# Fitting a helical minibinder to a bacterial lyase

The starting design was a 91-residue helical minibinder, modelled against a putative lactoylglutathione lyase from bacteria.

Target sequence: MKVTDIAFACYPVTDLRRARRFYEGVLGLKESRFFGEGDKGFVEYDLGSNTLGIGNGAPDWKPSPGGGSVGLEVEDFNAAIASLKQHKCPFRLEPLETPACHMAIISDPDGNSIIIHRRKC

Starting binder sequence: SMEGEIEKFAGLYMTRDQLDRYRPAIRALIFMMTIPEVIQWGRELLASNLPEARKKEHIRIFLVVARVFLHREPNEELRAIIELNRRELAR

Backbone model:
Amino acid sequence: MKVTDIAFACYPVTDLRRARRFYEGVLGLKESRFFGEGDKGFVEYDLGSNTLGIGNGAPDWKPSPGGGSVGLEVEDFNAAIASLKQHKCPFRLEPLETPACHMAIISDPDGNSIIIHRRKC
Amino acid sequence: SMEGEIEKFAGLYMTRDQLDRYRPAIRALIFMMTIPEVIQWGRELLASNLPEARKKEHIRIFLVVARVFLHREPNEELRAIIELNRRELAR
Repeated sequence: MKVTDIAFACYPVTDLRRARRFYEGVLGLKESRFFGEGDKGFVEYDLGSNTLGIGNGAPDWKPSPGGGSVGLEVEDFNAAIASLKQHKCPFRLEPLETPACHMAIISDPDGNSIIIHRRKC
Repeated sequence: SMEGEIEKFAGLYMTRDQLDRYRPAIRALIFMMTIPEVIQWGRELLASNLPEARKKEHIRIFLVVARVFLHREPNEELRAIIELNRRELAR
């Protein structure tokens, strides 16, 4: 078996319409593909060479407190934080700076943790 | 395991609720940082002008990460900066 790429990383969501308002309206992501019908399915967001997905199409696929987290690399960390605060997005960890990076942790509407990240050069 | 190490050291410095919130950051920092970077981070924290509550929050995260690195590889400079930050947390 030869693995050639990671096709996508994804989050389970309970309410697809609510989740889309967050990922598209707050995070500014653009739908690249949709699979499903009505309020059930899987939405993909292409982010350069990578893809983030969200979905509610599998009944046993539910948000979990111990679930994995995606790190979203942003172009301008301070602008991203300002935008998130303007949208009143809840923070699990307020901005933290280390020698290696800037980061913060936010929550989507289902409690999935998302790392907002900017690597230092 | 990394998760076992995190559980072990987080119990010294933070509540379960704090650990649940910070765990993604703790994982990422353990994966991406080097010992020299962790030592420098500890120095920057002691010198920081952050509000007291926020400074202590960041020190708790630092102590968990730094204790994982120290557990894996002895380092006297890392041990020293851990102790200085622990004392700052206790103030």

The binder's second helix lay across the target's strands, with P24 against target S69, I105 and I115, and L29 against target M103. Binder W41, in the third helix, met target L96, T98 and P99, while the fourth helix ran beside the target's loop at L93 to P95.

All structures and binding outcomes here come from computation, and none was measured. In each round, a script made substitutions in the best design so far, called the template, and the variant was compared with it.

## The second helix and its neighbours

Round 1 combined Y22R, M32N and E37R, and predicted binding was far weaker. Binder Y22 had rested against target L93, M32 against target C101, and E37 had grazed target P99 and A100. The variant could not be placed reliably, so its contacts are unknown. Trading two hydrophobic side chains for polar ones may have contributed.

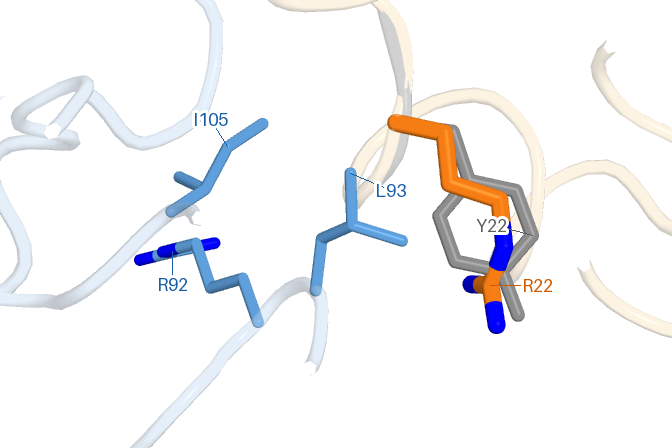
Binder Y22R near target R92, L93 and I105, with the old side chain in gray, the new one in orange and target residues in blue. The close-ups each come from a single predicted structure, whose polar contacts are dashed; the text follows the consensus of the predictions, so the two can differ.

Round 2 tried E5L and M32E, which ranked far better and became the template. Where methionine had simply leaned on target C101, binder E32 touched A100 and C101, hydrogen-bonded to H117 and formed a salt bridge with R119. Binder E37 also settled against target P99. Position 5 had no lasting target contact in either form, so the likelier source of the gain was the carboxylate finding polar partners.

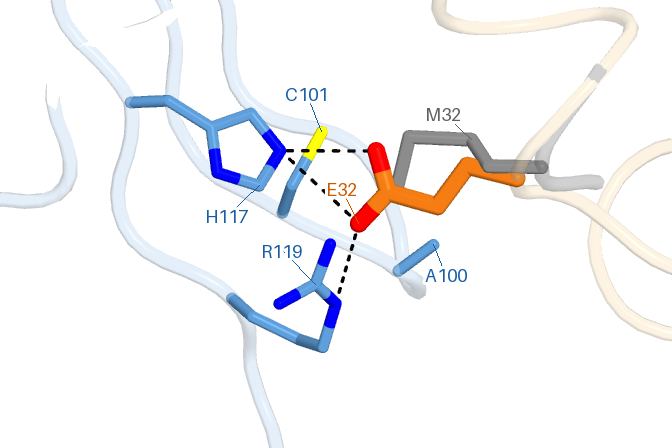
Binder M32E with target A100, C101, H117 and R119.

E32I, A53K and H58R came in round 3 and were predicted to diminish binding sharply. Binder I32 kept contact with target C101 but could not supply the hydrogen bond or salt bridge. Binder R58 stayed against target L96 and added hydrogen bonds to the backbone of E94 and P95, apparently too little to compensate. Position 53 remained off the interface.

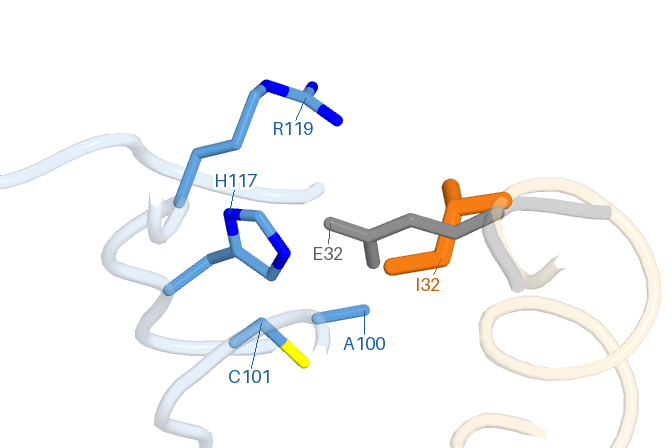
Binder E32I beside target A100, C101, H117 and R119.

With A28I and Q40V, round 4 ranked worse. Alanine at binder position 28 had only brushed target M103 and I115, whereas isoleucine pressed against both. Binder V40 met target P99, as glutamine had. The added contact brought no net benefit, and the contacts alone do not explain the decline.

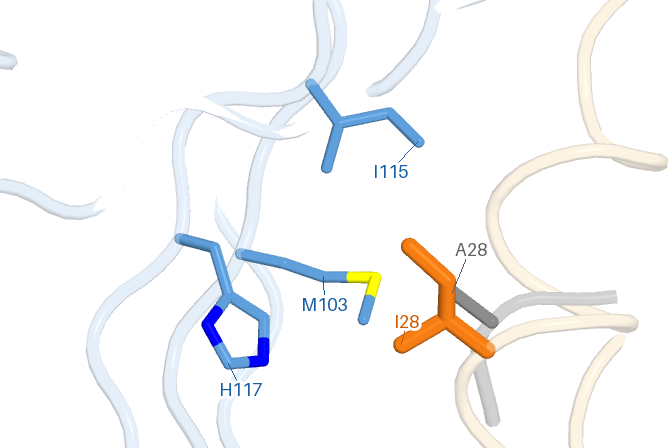
Binder A28I near target M103, I115 and H117.

Round 5 introduced E32D, E44A and R54K, and predicted binding was much weaker. Aspartate preserved the charge at binder position 32 but, one carbon shorter, scarcely reached target H117 and R119. Binder A44 lost a faint contact with target T98 and P99, and K54, like the arginine before it, only skimmed the target's loop. This suggests that reach mattered at position 32 as well as charge.

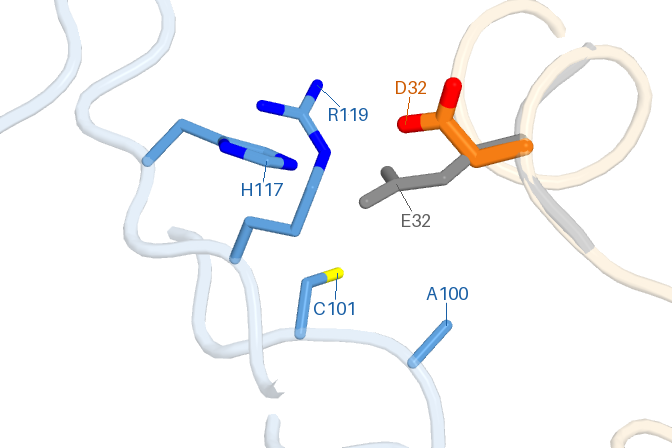
Binder E32D with target A100, C101, H117 and R119.

## The target's loops, from R92 to A100

M33Y and W41F, in round 6, ranked far worse. Locally, little seemed amiss: binder Y33 kept contact with target T98 and A100 and added a hydrogen bond to T98, while F41 met target L96, T98 and P99 as tryptophan had. Binder R21 even gained a hydrogen bond to the backbone of target R92. However, binder E32 lost its contacts with target A100 and C101 and its hydrogen bond to H117. The resized side chains may have shifted how the binder sat.

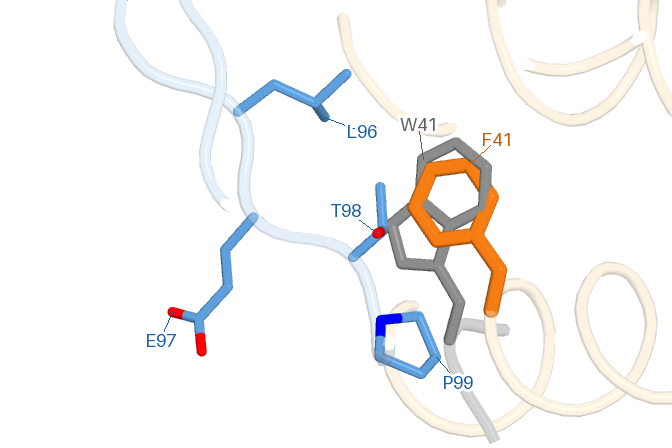
Binder W41F with target L96, E97, T98 and P99.

Round 7 brought R21E, A25R and E57P, and predicted binding was far weaker. In the template, binder R21 lay against target R92, E57 touched target L93, and A25 sat just within reach of target L93, M103 and I105. No dependable arrangement emerged for the variant. A bulky charge facing that hydrophobic patch could have been responsible, as could a proline disrupting the fourth helix.

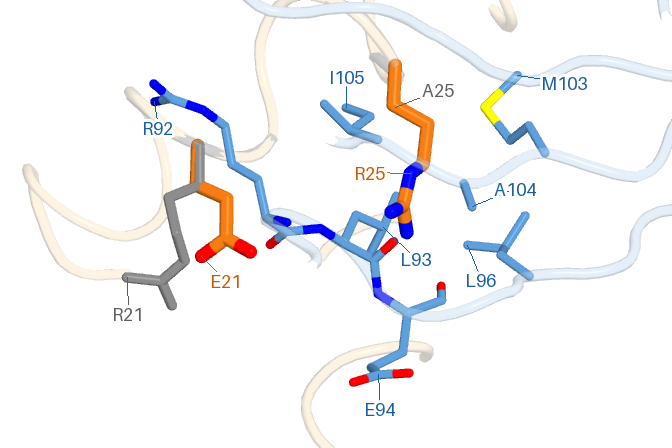
Binder A25R and R21E, laid onto the template's pose, near target R92, L93, E94, L96, M103, A104 and I105.

In round 8, F31Q, E57D and H58F were predicted to boost binding, and all three passed into the new template. Histidine at binder position 58 had touched target L96, while phenylalanine spanned both L93 and L96. Binder D57 gave up the glutamate's contact with target L93, and position 31 stayed clear of the target. A hydrophobic ring against two leucines is a plausible explanation, though the substitutions were not tested separately.

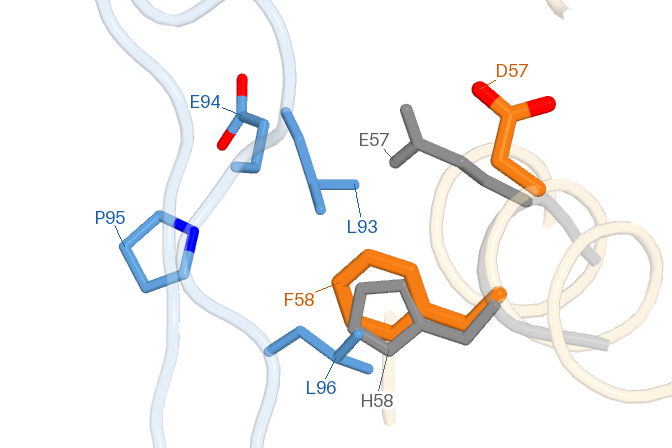
Binder H58F and E57D beside target L93, E94, P95 and L96.

Round 9 paired R21I with R54M and ranked about the same, leaving the template in place. Binder I21 still met target R92. Binder M54 stayed against target E94 but lacked the arginine's hydrogen bond to the backbone of P95. Binder P24 also lost contact with target I105, and E32 with target A100. Neither arginine appeared essential, at least in this combination.

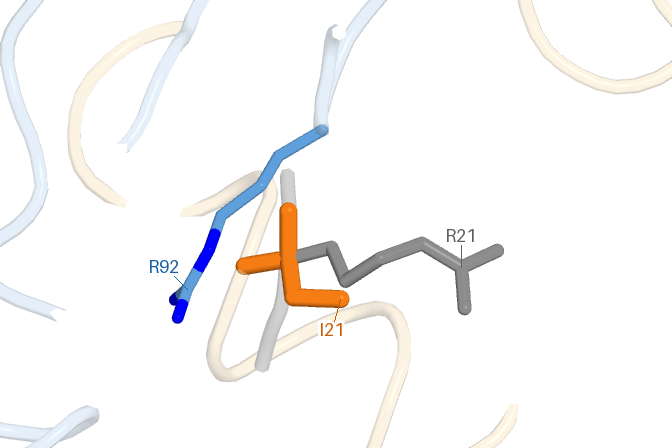
Binder R21I next to target R92.

## The target's strands and the loops beside them

P24A and E32T followed in round 10, with far weaker predicted binding. The binder's proline had nestled among target S69, I105 and I115, but alanine reached only I115. Binder T32, short and uncharged, held none of the glutamate's contacts, and R21 came away from target R92. Both ends of the second helix had loosened, so the cost cannot be assigned to either substitution alone.

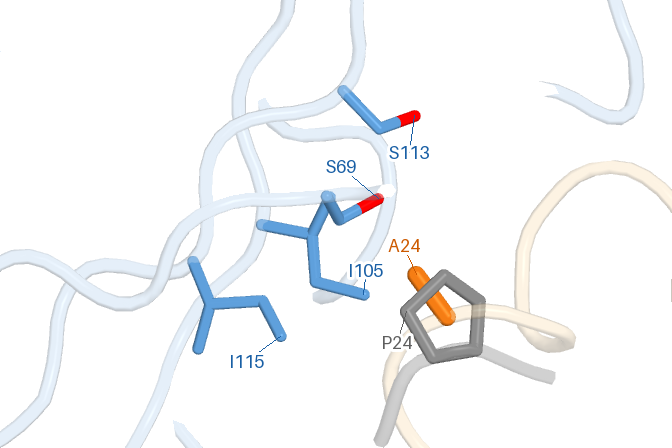
Binder P24A near target S69, I105, S113 and I115.

Round 11 made E44V and R54A, and the variant ranked worse. Binder E44 had rested on target P99, and R54 had lain along target E94 while bonding to the P95 backbone. Neither shorter replacement kept a lasting contact, and binder F58 lost touch with target L93. Long side chains may help here simply by reaching the loops.

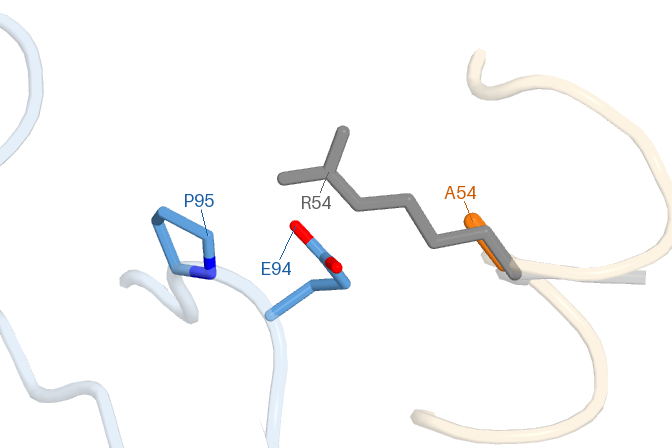
Binder R54A beside target E94 and P95.

The round 12 substitutions, E37R, E44K and R54M, were predicted to diminish binding. Binder R37 kept target P99 but exchanged its A100 contact for a hydrogen bond to the backbone of target C121. Binder K44 left target P99, and M54 held only target E94. Meanwhile, binder E32 lost its salt bridge with target R119 and its contacts with A100 and C101. Since R54M had been tolerated in round 9, the two charge reversals are the likelier cause.

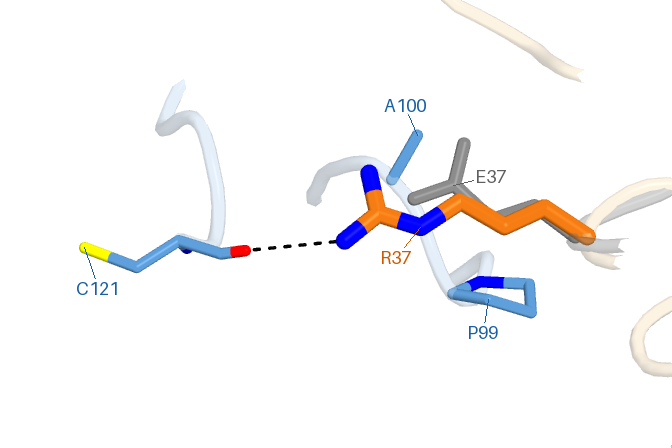
Binder E37R with target P99, A100 and C121.

For E32H and E37W, in round 13, predicted binding was much weaker. Histidine can form hydrogen bonds, but it lacks the negative charge that suits target R119, and binder H32 made no stable target contact. Binder W37 retained target P99 but not A100, and binder M33 lost A100 too. Polarity alone seemed insufficient at position 32.

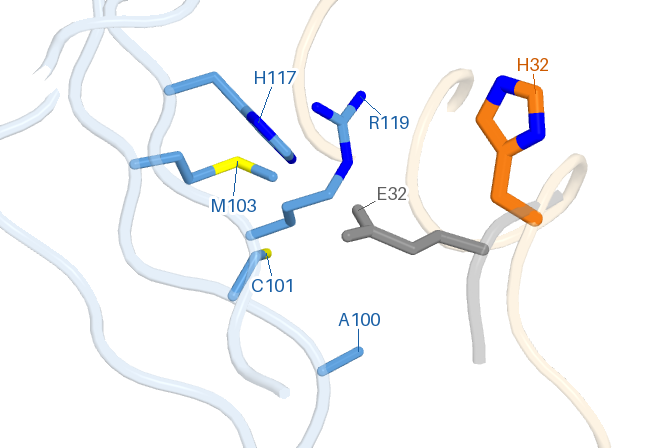
Binder E32H near target A100, C101, M103, H117 and R119.

Round 14 grouped A28V, L29M and R54L, which ranked worse. Binder V28 made firmer contact with target M103, and M29 reached target L96 as well as M103. Binder L54 kept target E94 without the hydrogen bond to P95. Elsewhere, binder E32 slipped off target A100 and C101, and E37 off A100. As in round 4, a larger residue at position 28 accompanied a decline, perhaps because the helix needs to lie close to the strands.

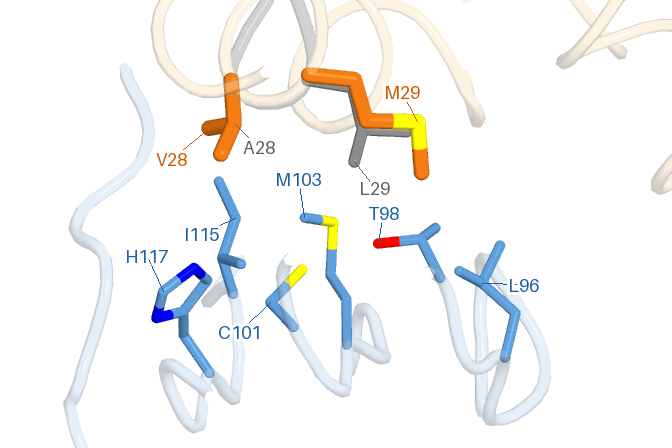
Binder L29M and A28V with target L96, T98, C101, M103, I115 and H117.

M33V and R54A gave weaker predicted binding in round 15. Binder M33 had stretched across target T98 and A100, whereas valine only grazed A100. Binder A54 again fell short of target E94 and P95. Both substitutions removed reach, and either could account for the decline.

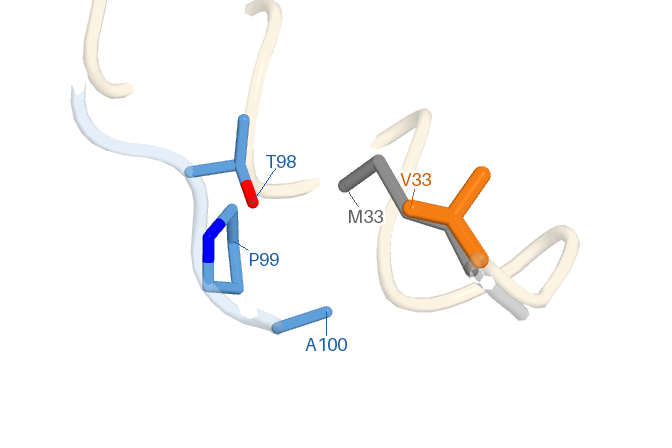
Binder M33V near target T98, P99 and A100.

## Around target L93, L96 and M103

Round 16 tested F58Q and H71K, and predicted binding was essentially unchanged, so the template was kept. Binder Q58 gave up target L93, stayed against L96 and gained a hydrogen bond to the backbone of P95. Position 71 was away from the interface. A polar bond may have made up for lost hydrophobic contact, which suggests that position 58 did not strictly need a ring.

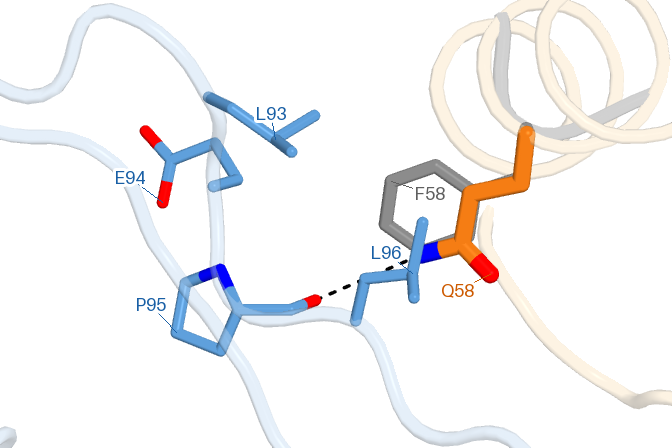
Binder F58Q with target L93, E94, P95 and L96.

A25V and R54I ranked worse in round 17. Binder V25 firmed up the alanine's faint contacts with target L93, M103 and I105, and binder A28 now met target M103. But binder P24 lost target I105, E32 lost target A100 and C101, and I54 only brushed target E94, without bonding to P95. Filling one gap may have eased the helix away elsewhere, though R54I could also have contributed.

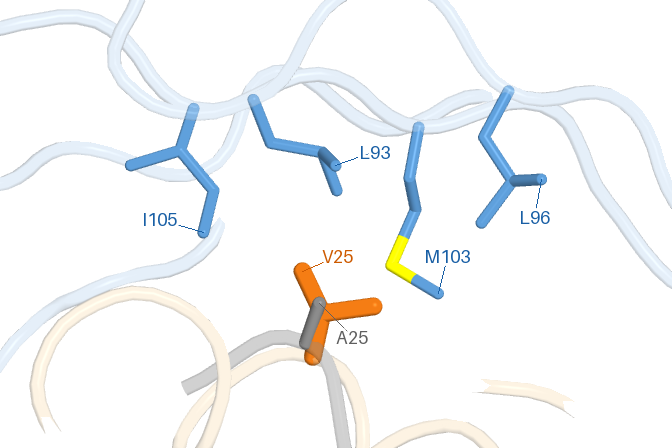
Binder A25V among target L93, L96, M103 and I105.

Round 18 combined E32V and F58M, which were predicted to diminish binding greatly. Binder V32 lost all the glutamate's contacts, including those with target H117 and R119. Binder M58 kept target L96 but not L93, and W41 lost target L96. Given that position 58 had tolerated glutamine, the missing carboxylate is the stronger suspect.

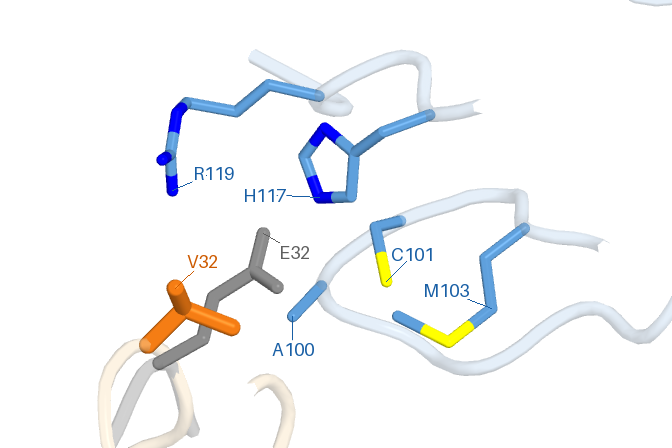
Binder E32V near target A100, C101, M103, H117 and R119.

## The whole interface

The best design overall came from round 8 and carried E5L, F31Q, M32E, E57D and H58F. It ranked far better than the starting design, with a confidently predicted interface.

Final binder sequence: SMEGLIEKFAGLYMTRDQLDRYRPAIRALIQEMTIPEVIQWGRELLASNLPEARKKDFIRIFLVVARVFLHREPNEELRAIIELNRRELAR

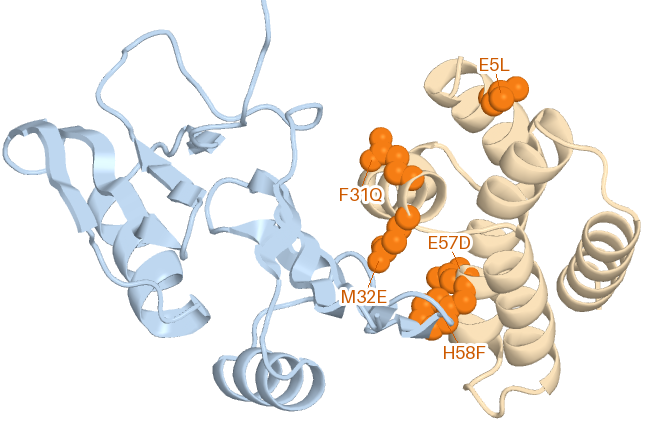
The final complex, with the target in pale blue, the binder in pale orange and side chains that differ from the start as orange spheres.

Above all, the predictions favor glutamate at binder position 32, long enough and suitably charged to engage target H117 and R119. Every variant that replaced it ranked far worse, though each carried other substitutions too.

Around that anchor, they favor hydrophobic contact: binder P24 against target I105 and I115, L29 against M103, Y22 and I61 against L93, and M33 and W41 along the stretch from L96 to A100. Binder position 58 was served by phenylalanine across target L93 and L96, or about equally by glutamine bonding to the backbone. Long side chains suited position 54, either arginine or, in one pairing, methionine, and the glutamates at 37 and 44 suited the loop around target P99.

The predictions argue against enlarging binder A25 or A28, shortening the side chains that reach the target's loops, and making positions 37 and 44 positive together. Extra contacts often came with a poorer ranking, especially when binder E32 lost part of its hold on the target.